Side-chain changes in a minibinder against a bacterial CopC domain-containing protein

A protein surface made mostly of loops poses an awkward chemical problem: a binder must cover its nonpolar side chains while accommodating the polar backbone between them. The site considered here, on a bacterial CopC domain-containing protein, is of this kind, rich in methionine and proline and dotted with charges. All structures and binding effects described are computed rather than measured.

Target sequence: MIKSLLPAATAVLTLLLASTPASAHAKLVGSTPAANATVSKVTSIALRFNEKVIASTVKAEVVMTGMPGMANHAPMKIPATPMMGKDGKSMTLAVKRALVPGTYKVKWAAAGADTHRMGSEFSFTVK

Starting binder sequence: ISSSEEAEEIGREIREAFKKNRGEISSPREAYRKLAYMATAAAINFPPEESRAIYRNAARLAEEIVREQ

Folding the sequences together gives this model.
């Protein structure tokens, strides 16, 4: 009974050829504030990743990109304190006082298990 | 990057933002208020010495705007 060996070998080879490499890239899976949300009284920004990130590779920056009466101005850095979550899958950016009303962008970069540095950005509005 | 260098960079960013968006500003008084708002938005999270530098740079820019009247 040799009929099942050829299909199994073909299926294994096909599976290897058909599998796209799942990139072990760090990916942002959620944030608080949520992307494109309008919120108030923001004293911290939470980032949640799909996997553990290498803490030494994590960078995050908060910029104000607009204010009342001046939309879409050149980005202005807002100092914030980064803190990694204990599970290595999250971080927070803390500010000493609530963000003033305006539009904000969070730019992040991190490396996951494959050591490739990935990054993206999201925006939110404080009213 | 040190807090001091970060504060100086923010002062330059405020100047750039003002220049880029000048058409949205209808008076010197409005310009001063917007510069103060930007300075406050950034400076509130710096140590006192760096905060003072950010406000000083904004005040210098406001004086330049008044002189150009």

The 69-residue binder meets the site with its first two helices and adjoining loops. Each step changes the baseline, meaning the best design so far, and is judged against it.

In step 1, what N21D+I25V produces is weaker predicted binding. In the baseline, binder Asn21 lies against target Met70 and His73 and hydrogen bonds to the Ala71 backbone, while binder Ile25 touches Met70 from a loop. The variant cannot be placed reliably. A charge beside methionine or a shorter loop side chain could be responsible, and neither change is kept.

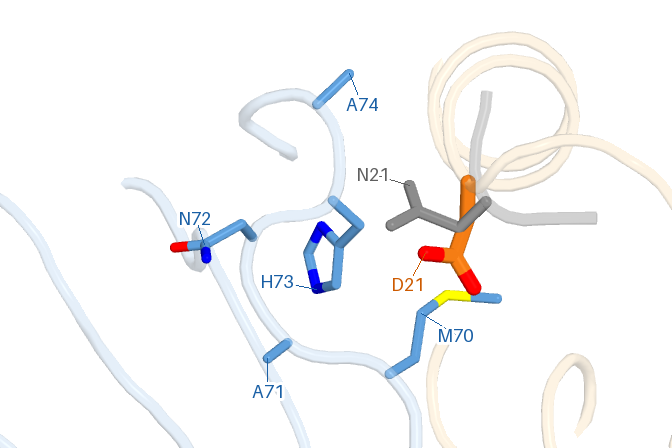
The N21D change near target Met70, Ala71 and His73, with the old side chain gray, the new one orange and target residues blue. Each close-up shows one of several predicted models, with close polar atoms joined by dashes; only those that persist from model to model count as bonds in the text.

In step 2, the Y37R variant, modelled with the target, is seemingly a much weaker binder and is dropped. Tyr37, on the binder's second helix, rests against target Met67, Pro68 and Val100 and hydrogen bonds to the Pro101 backbone. No dependable arrangement emerges for arginine, whose flexible, charged side chain probably suits this nonpolar patch poorly.

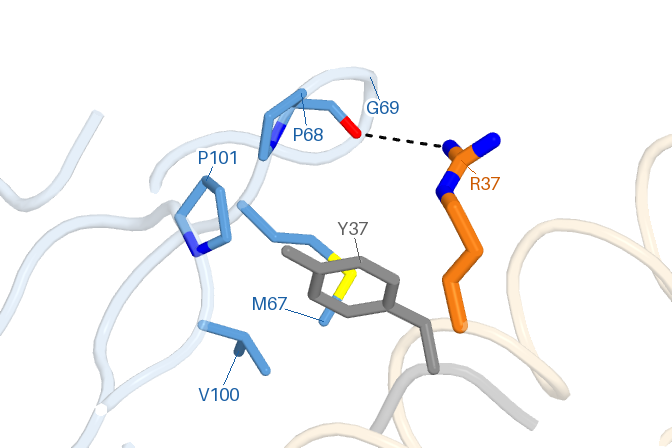
Y37R beside target Met67, Pro68, Val100 and Pro101.

In step 3, M38F is predicted to perform worse than the baseline. Binder Met38, also on the second helix, nestles among target Met67, Met70, His73 and Met76. The variant's position is uncertain, but a rigid ring may fit this cluster less readily than a flexible chain. Methionine stays.

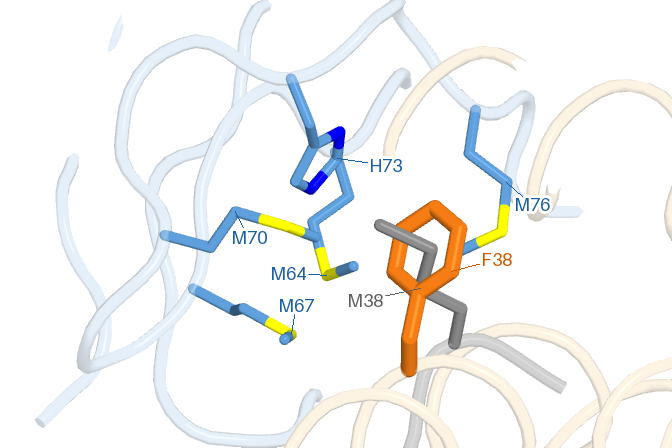
M38F among target Met64, Met67, Met70, His73 and Met76.

In step 4, E13W+Y37L produces much weaker computed binding and is discarded. Glu13, on the binder's first helix, contacts target Met76 and Lys77 and hydrogen bonds to the Lys77 backbone. The pair replaces this carboxylate along with the ring and hydroxyl of binder Tyr37. The resulting complex is unreliable, and the loss cannot be divided between the changes.

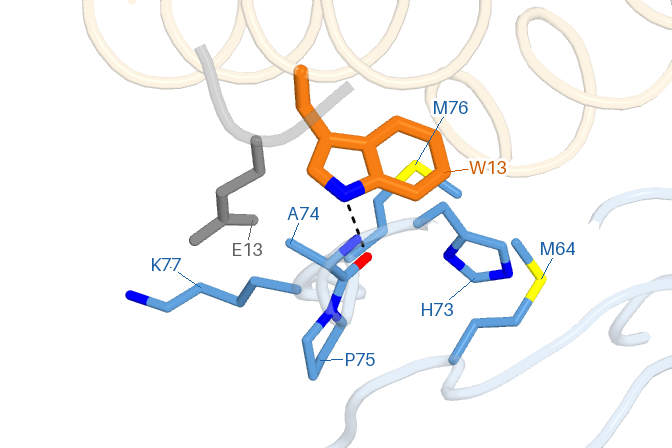
E13W near target His73, Met76 and Lys77.

In step 5, the modelled N21Y+F46E variant appears to be a much stronger binder and becomes the baseline. Binder Tyr21 keeps asparagine's contacts with target Met70, His73 and the Ala71 backbone, and binder Glu46 meets target Pro79 as phenylalanine did. Elsewhere, binder Ile44 gains contacts with target Ile78 and Val95 and a backbone-to-backbone hydrogen bond with Arg97, while binder Ile25 leaves target Met70. The interface may have settled more favorably, but neither change can be credited alone.

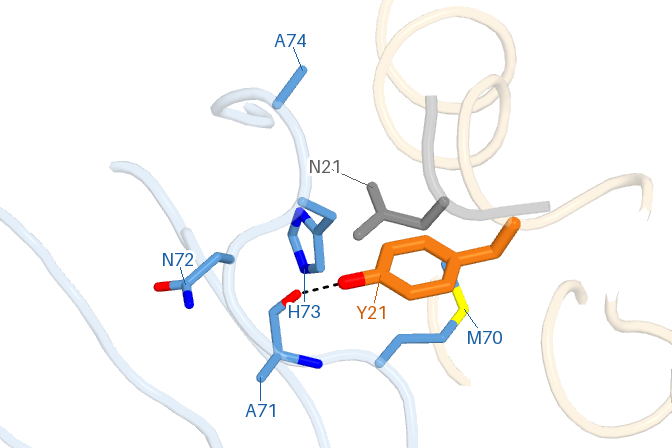
N21Y beside target Met70, Ala71 and His73.

In step 6, I14L is expected to perform far worse than the new baseline and is rejected. Ile14, on the binder's first helix, touches target Met76, whereas the leucine variant has no trustworthy placement. Because the two residues are equal in size and similarly nonpolar, shape is the likely issue.

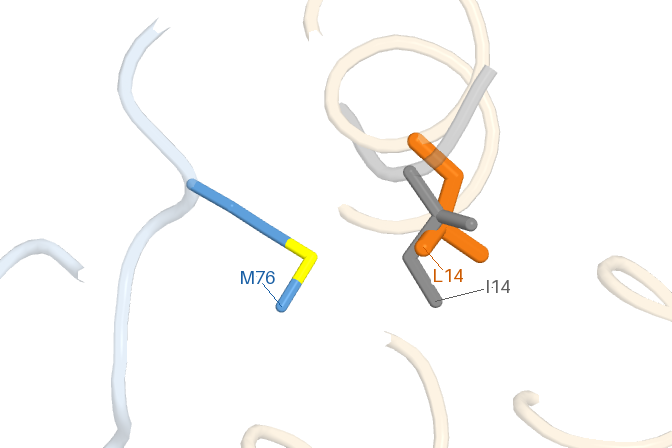
I14L next to target Met76.

In step 7, what N45Y produces is much weaker predicted binding. From a loop, binder Asn45 contacts target Pro79 and Val95 and hydrogen bonds to Thr81 and the Lys96 backbone. The variant's contacts are unresolved, but a long aromatic side chain probably cannot reproduce the bonds of a compact amide. Asparagine is retained.

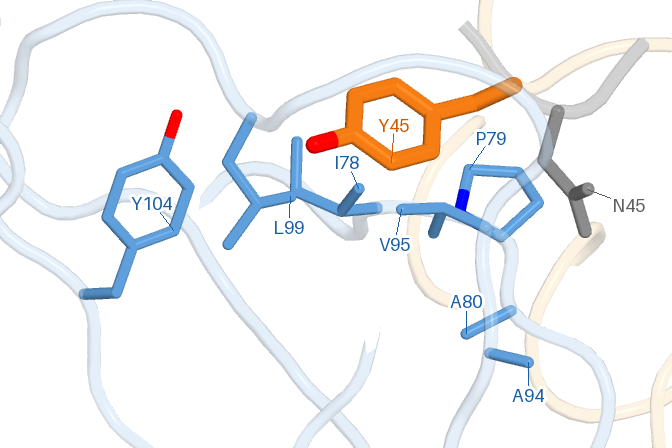
N45Y overlaid on the baseline's pose, near target Ile78, Pro79, Val95 and Leu99.

In step 8, the T40V variant is seemingly a far weaker binder in the model and is set aside. Thr40, on the binder's second helix, only grazes target Val100, and valine swaps its hydroxyl for a methyl group. No reliable complex results, and so slight a contact does not explain the loss.

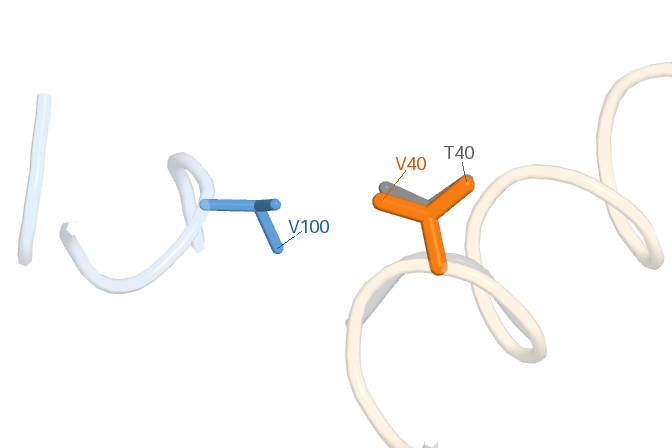
T40V near target Val100.

In step 9, K34L is predicted to perform far worse than the baseline. Binder Lys34 lies along target Met67 and Met70, so a nonpolar replacement is chemically plausible, yet the variant cannot be positioned with confidence. Lysine's reach or its charged tip may matter here, and it stays.

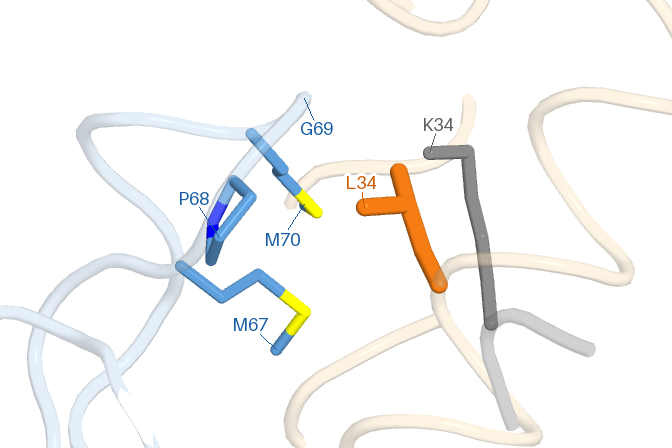
K34L beside target Met67, Pro68, Gly69 and Met70.

In step 10, I14M produces tighter computed binding and joins N21Y+F46E in the baseline. Binder Met14 still touches target Met76. Binder Ile10 now reaches Met76 too, and binder Met38 reaches target Met64. In exchange, binder Glu13 loses its packing against target Lys77 and approaches the like-charged Glu61, while binder Ile44 gives up target Ile78 and the bond to Arg97. An unbranched chain may let the helices settle around the target's methionines better than isoleucine or leucine does.

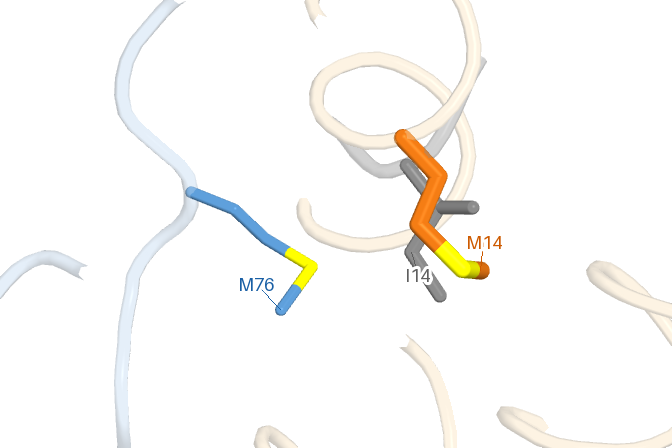
I14M next to target Met76.

In step 11, the modelled I10M+A17V variant seems a much weaker binder and is not kept. On the binder's first helix, Met10 retains target Met76 but loses Pro79, and Val17 touches target His73 and Ala74 as alanine did. Binder Tyr21 gains contact with target Asn72, but binder Phe18 and Met38 lose target Met70 and Met64, respectively. Either change could be shifting the binder away from the methionines.

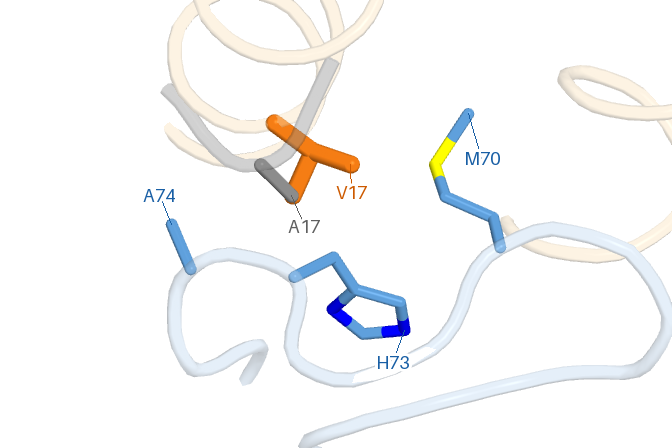
A17V near target Met70, His73 and Ala74.

In step 12, K20A+I44V is expected to perform far worse than the baseline, which stands. Binder Lys20 hydrogen bonds to the backbone of target Asn72, whereas alanine merely brushes Ala74. Binder Val44 trades packing against target Arg97 and Leu99 for Ile78 and Pro79, and forms backbone hydrogen bonds with Lys96 and Arg97. The salt bridge from binder Glu9 to target Lys77 disappears. The new bonds apparently do not offset the losses, though neither change is tested alone.

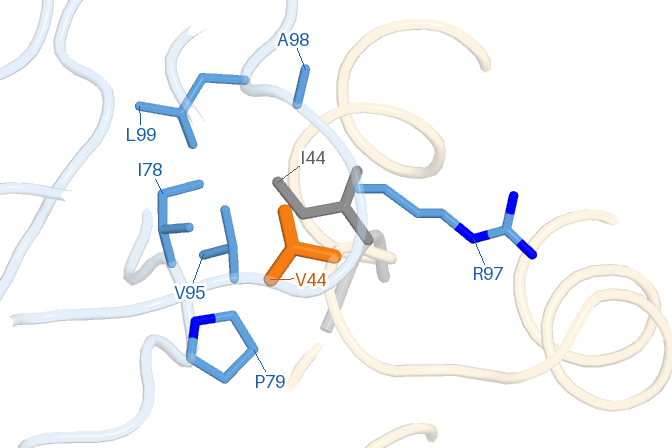
I44V among target Ile78, Pro79, Val95, Arg97 and Leu99.

In step 13, what E13Y produces is much weaker predicted binding, so glutamate stays. Tyrosine replaces the like-charge pairing with target Glu61 by a hydrogen bond and lies against Met76 and Lys77, but loses the bond to the Lys77 backbone. Binder Ile10 and Ala42 also leave target Met76, and binder Met38 leaves target Met64. The backbone bond and surrounding packing seem to be worth more than relief of the repulsion.

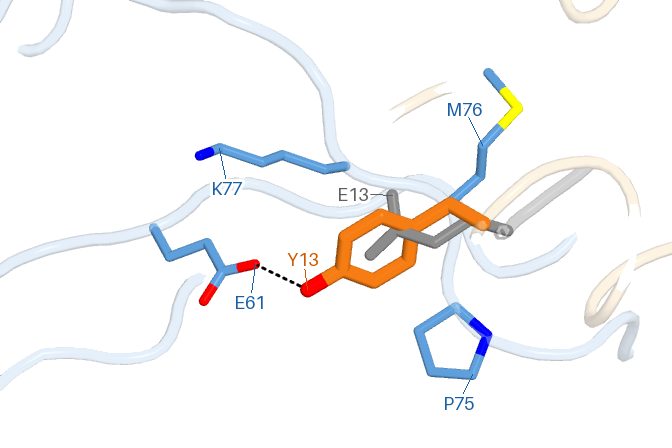
E13Y beside target Glu61, Met76 and Lys77.

In step 14, the M38Y variant, modelled in the complex, appears to bind far more weakly and is dropped. Tyrosine keeps target Met64, Met67 and Met76 but loses His73, and binder Ile10 parts from target Met76 and Pro79. As with phenylalanine, a ring here probably disturbs the fit.

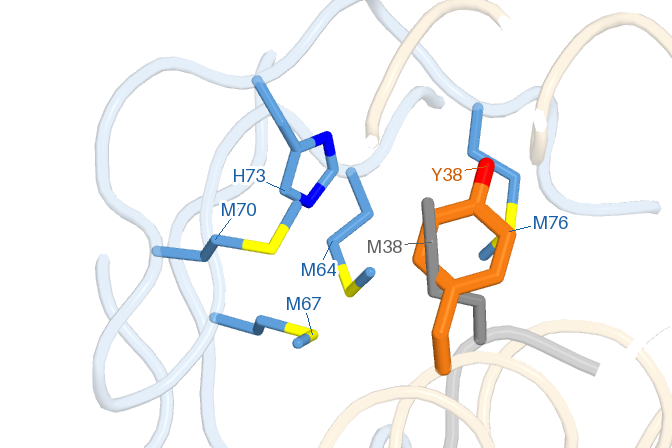
M38Y among target Met64, Met67, His73 and Met76.

In step 15, Y37F is predicted to perform far worse than the baseline. The change removes only the hydroxyl of binder Tyr37, yet leaves no dependable bound arrangement. This suggests that the hydrogen bond to the backbone of target Pro101 matters beyond the ring's packing against Met67, Pro68 and Val100. Tyrosine remains.

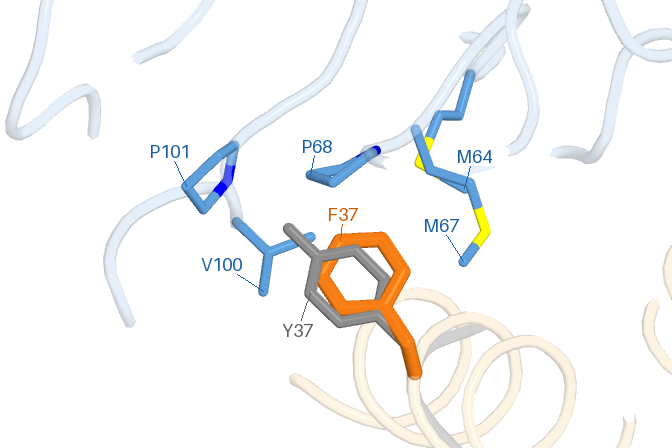
Y37F overlaid on the baseline's pose, near target Met67, Pro68, Val100 and Pro101.

In step 16, E13V+Y37L produces much weaker computed binding and is discarded. Neither new side chain can make the hydrogen bonds that binder Glu13 and Tyr37 form with the target backbone at Lys77 and Pro101. That is a plausible cause, although the variant's placement is uncertain and the two effects are not separated.

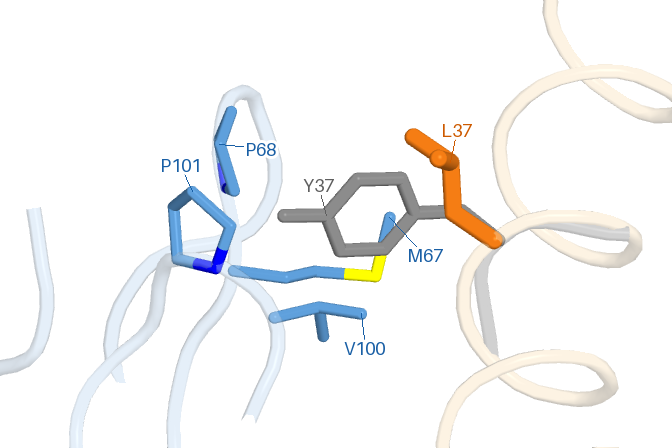
Y37L overlaid on the baseline's pose, beside target Met67, Pro68, Val100 and Pro101.

In step 17, the modelled Y21F variant is seemingly no different as a binder, and the baseline keeps tyrosine. Phenylalanine still covers target Met70 and His73 but lacks the bond to the Ala71 backbone. Binder Glu9 loses its salt bridge, and binder Ile44 loses target Val95 and Leu99. The hydroxyl at this position therefore appears dispensable.

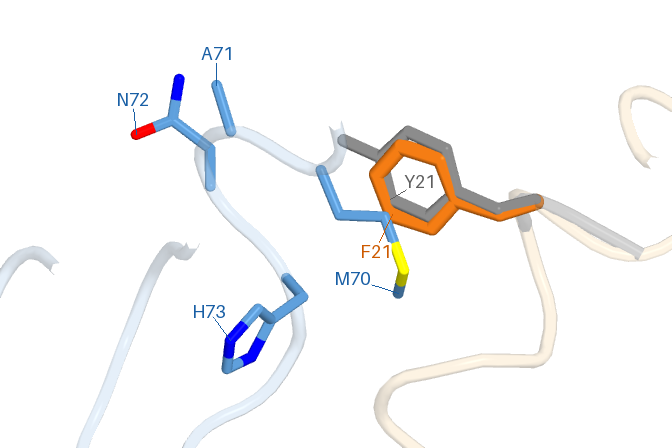
Y21F beside target Met70, Ala71, Asn72 and His73.

The best design overall carries I14M+N21Y+F46E. Its interface is modelled with confidence, and it is predicted to bind far better than the starting design.

Final binder sequence: ISSSEEAEEIGREMREAFKKYRGEISSPREAYRKLAYMATAAAINEPPEESRAIYRNAARLAEEIVREQ

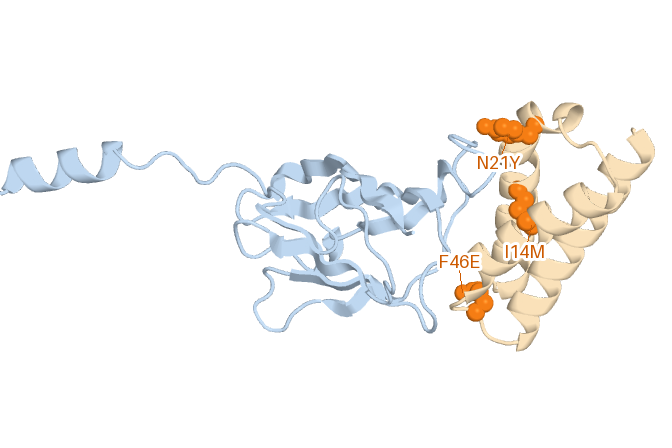
The final complex, with the target pale blue, the binder pale orange and the side chains changed by I14M+N21Y+F46E as orange spheres.

The predictions favor a binder that fits flexible nonpolar side chains against the target's methionines. Methionine is preferred to branched residues at binder position 14, facing target Met76, and to aromatic rings at position 38, amid target Met64, Met67, His73 and Met76. At binder position 21, tyrosine and phenylalanine serve about equally against target Met70 and His73, although tyrosine's advantage over asparagine is seen only together with glutamate at binder position 46.

Around this core, the predictions favor side chains that hydrogen bond to the target's backbone: binder Glu13 to Lys77, binder Tyr37 to Pro101 and binder Asn45 to Lys96. They also favor keeping binder Lys34 and Thr40 and, on the weaker evidence of paired changes, Ile10, Ala17, Lys20 and Ile44. They argue against rings at binder positions 13, 38 and 45, against removing the Tyr37 hydroxyl, and against assuming that a methionine-rich site rewards any increase in hydrophobicity.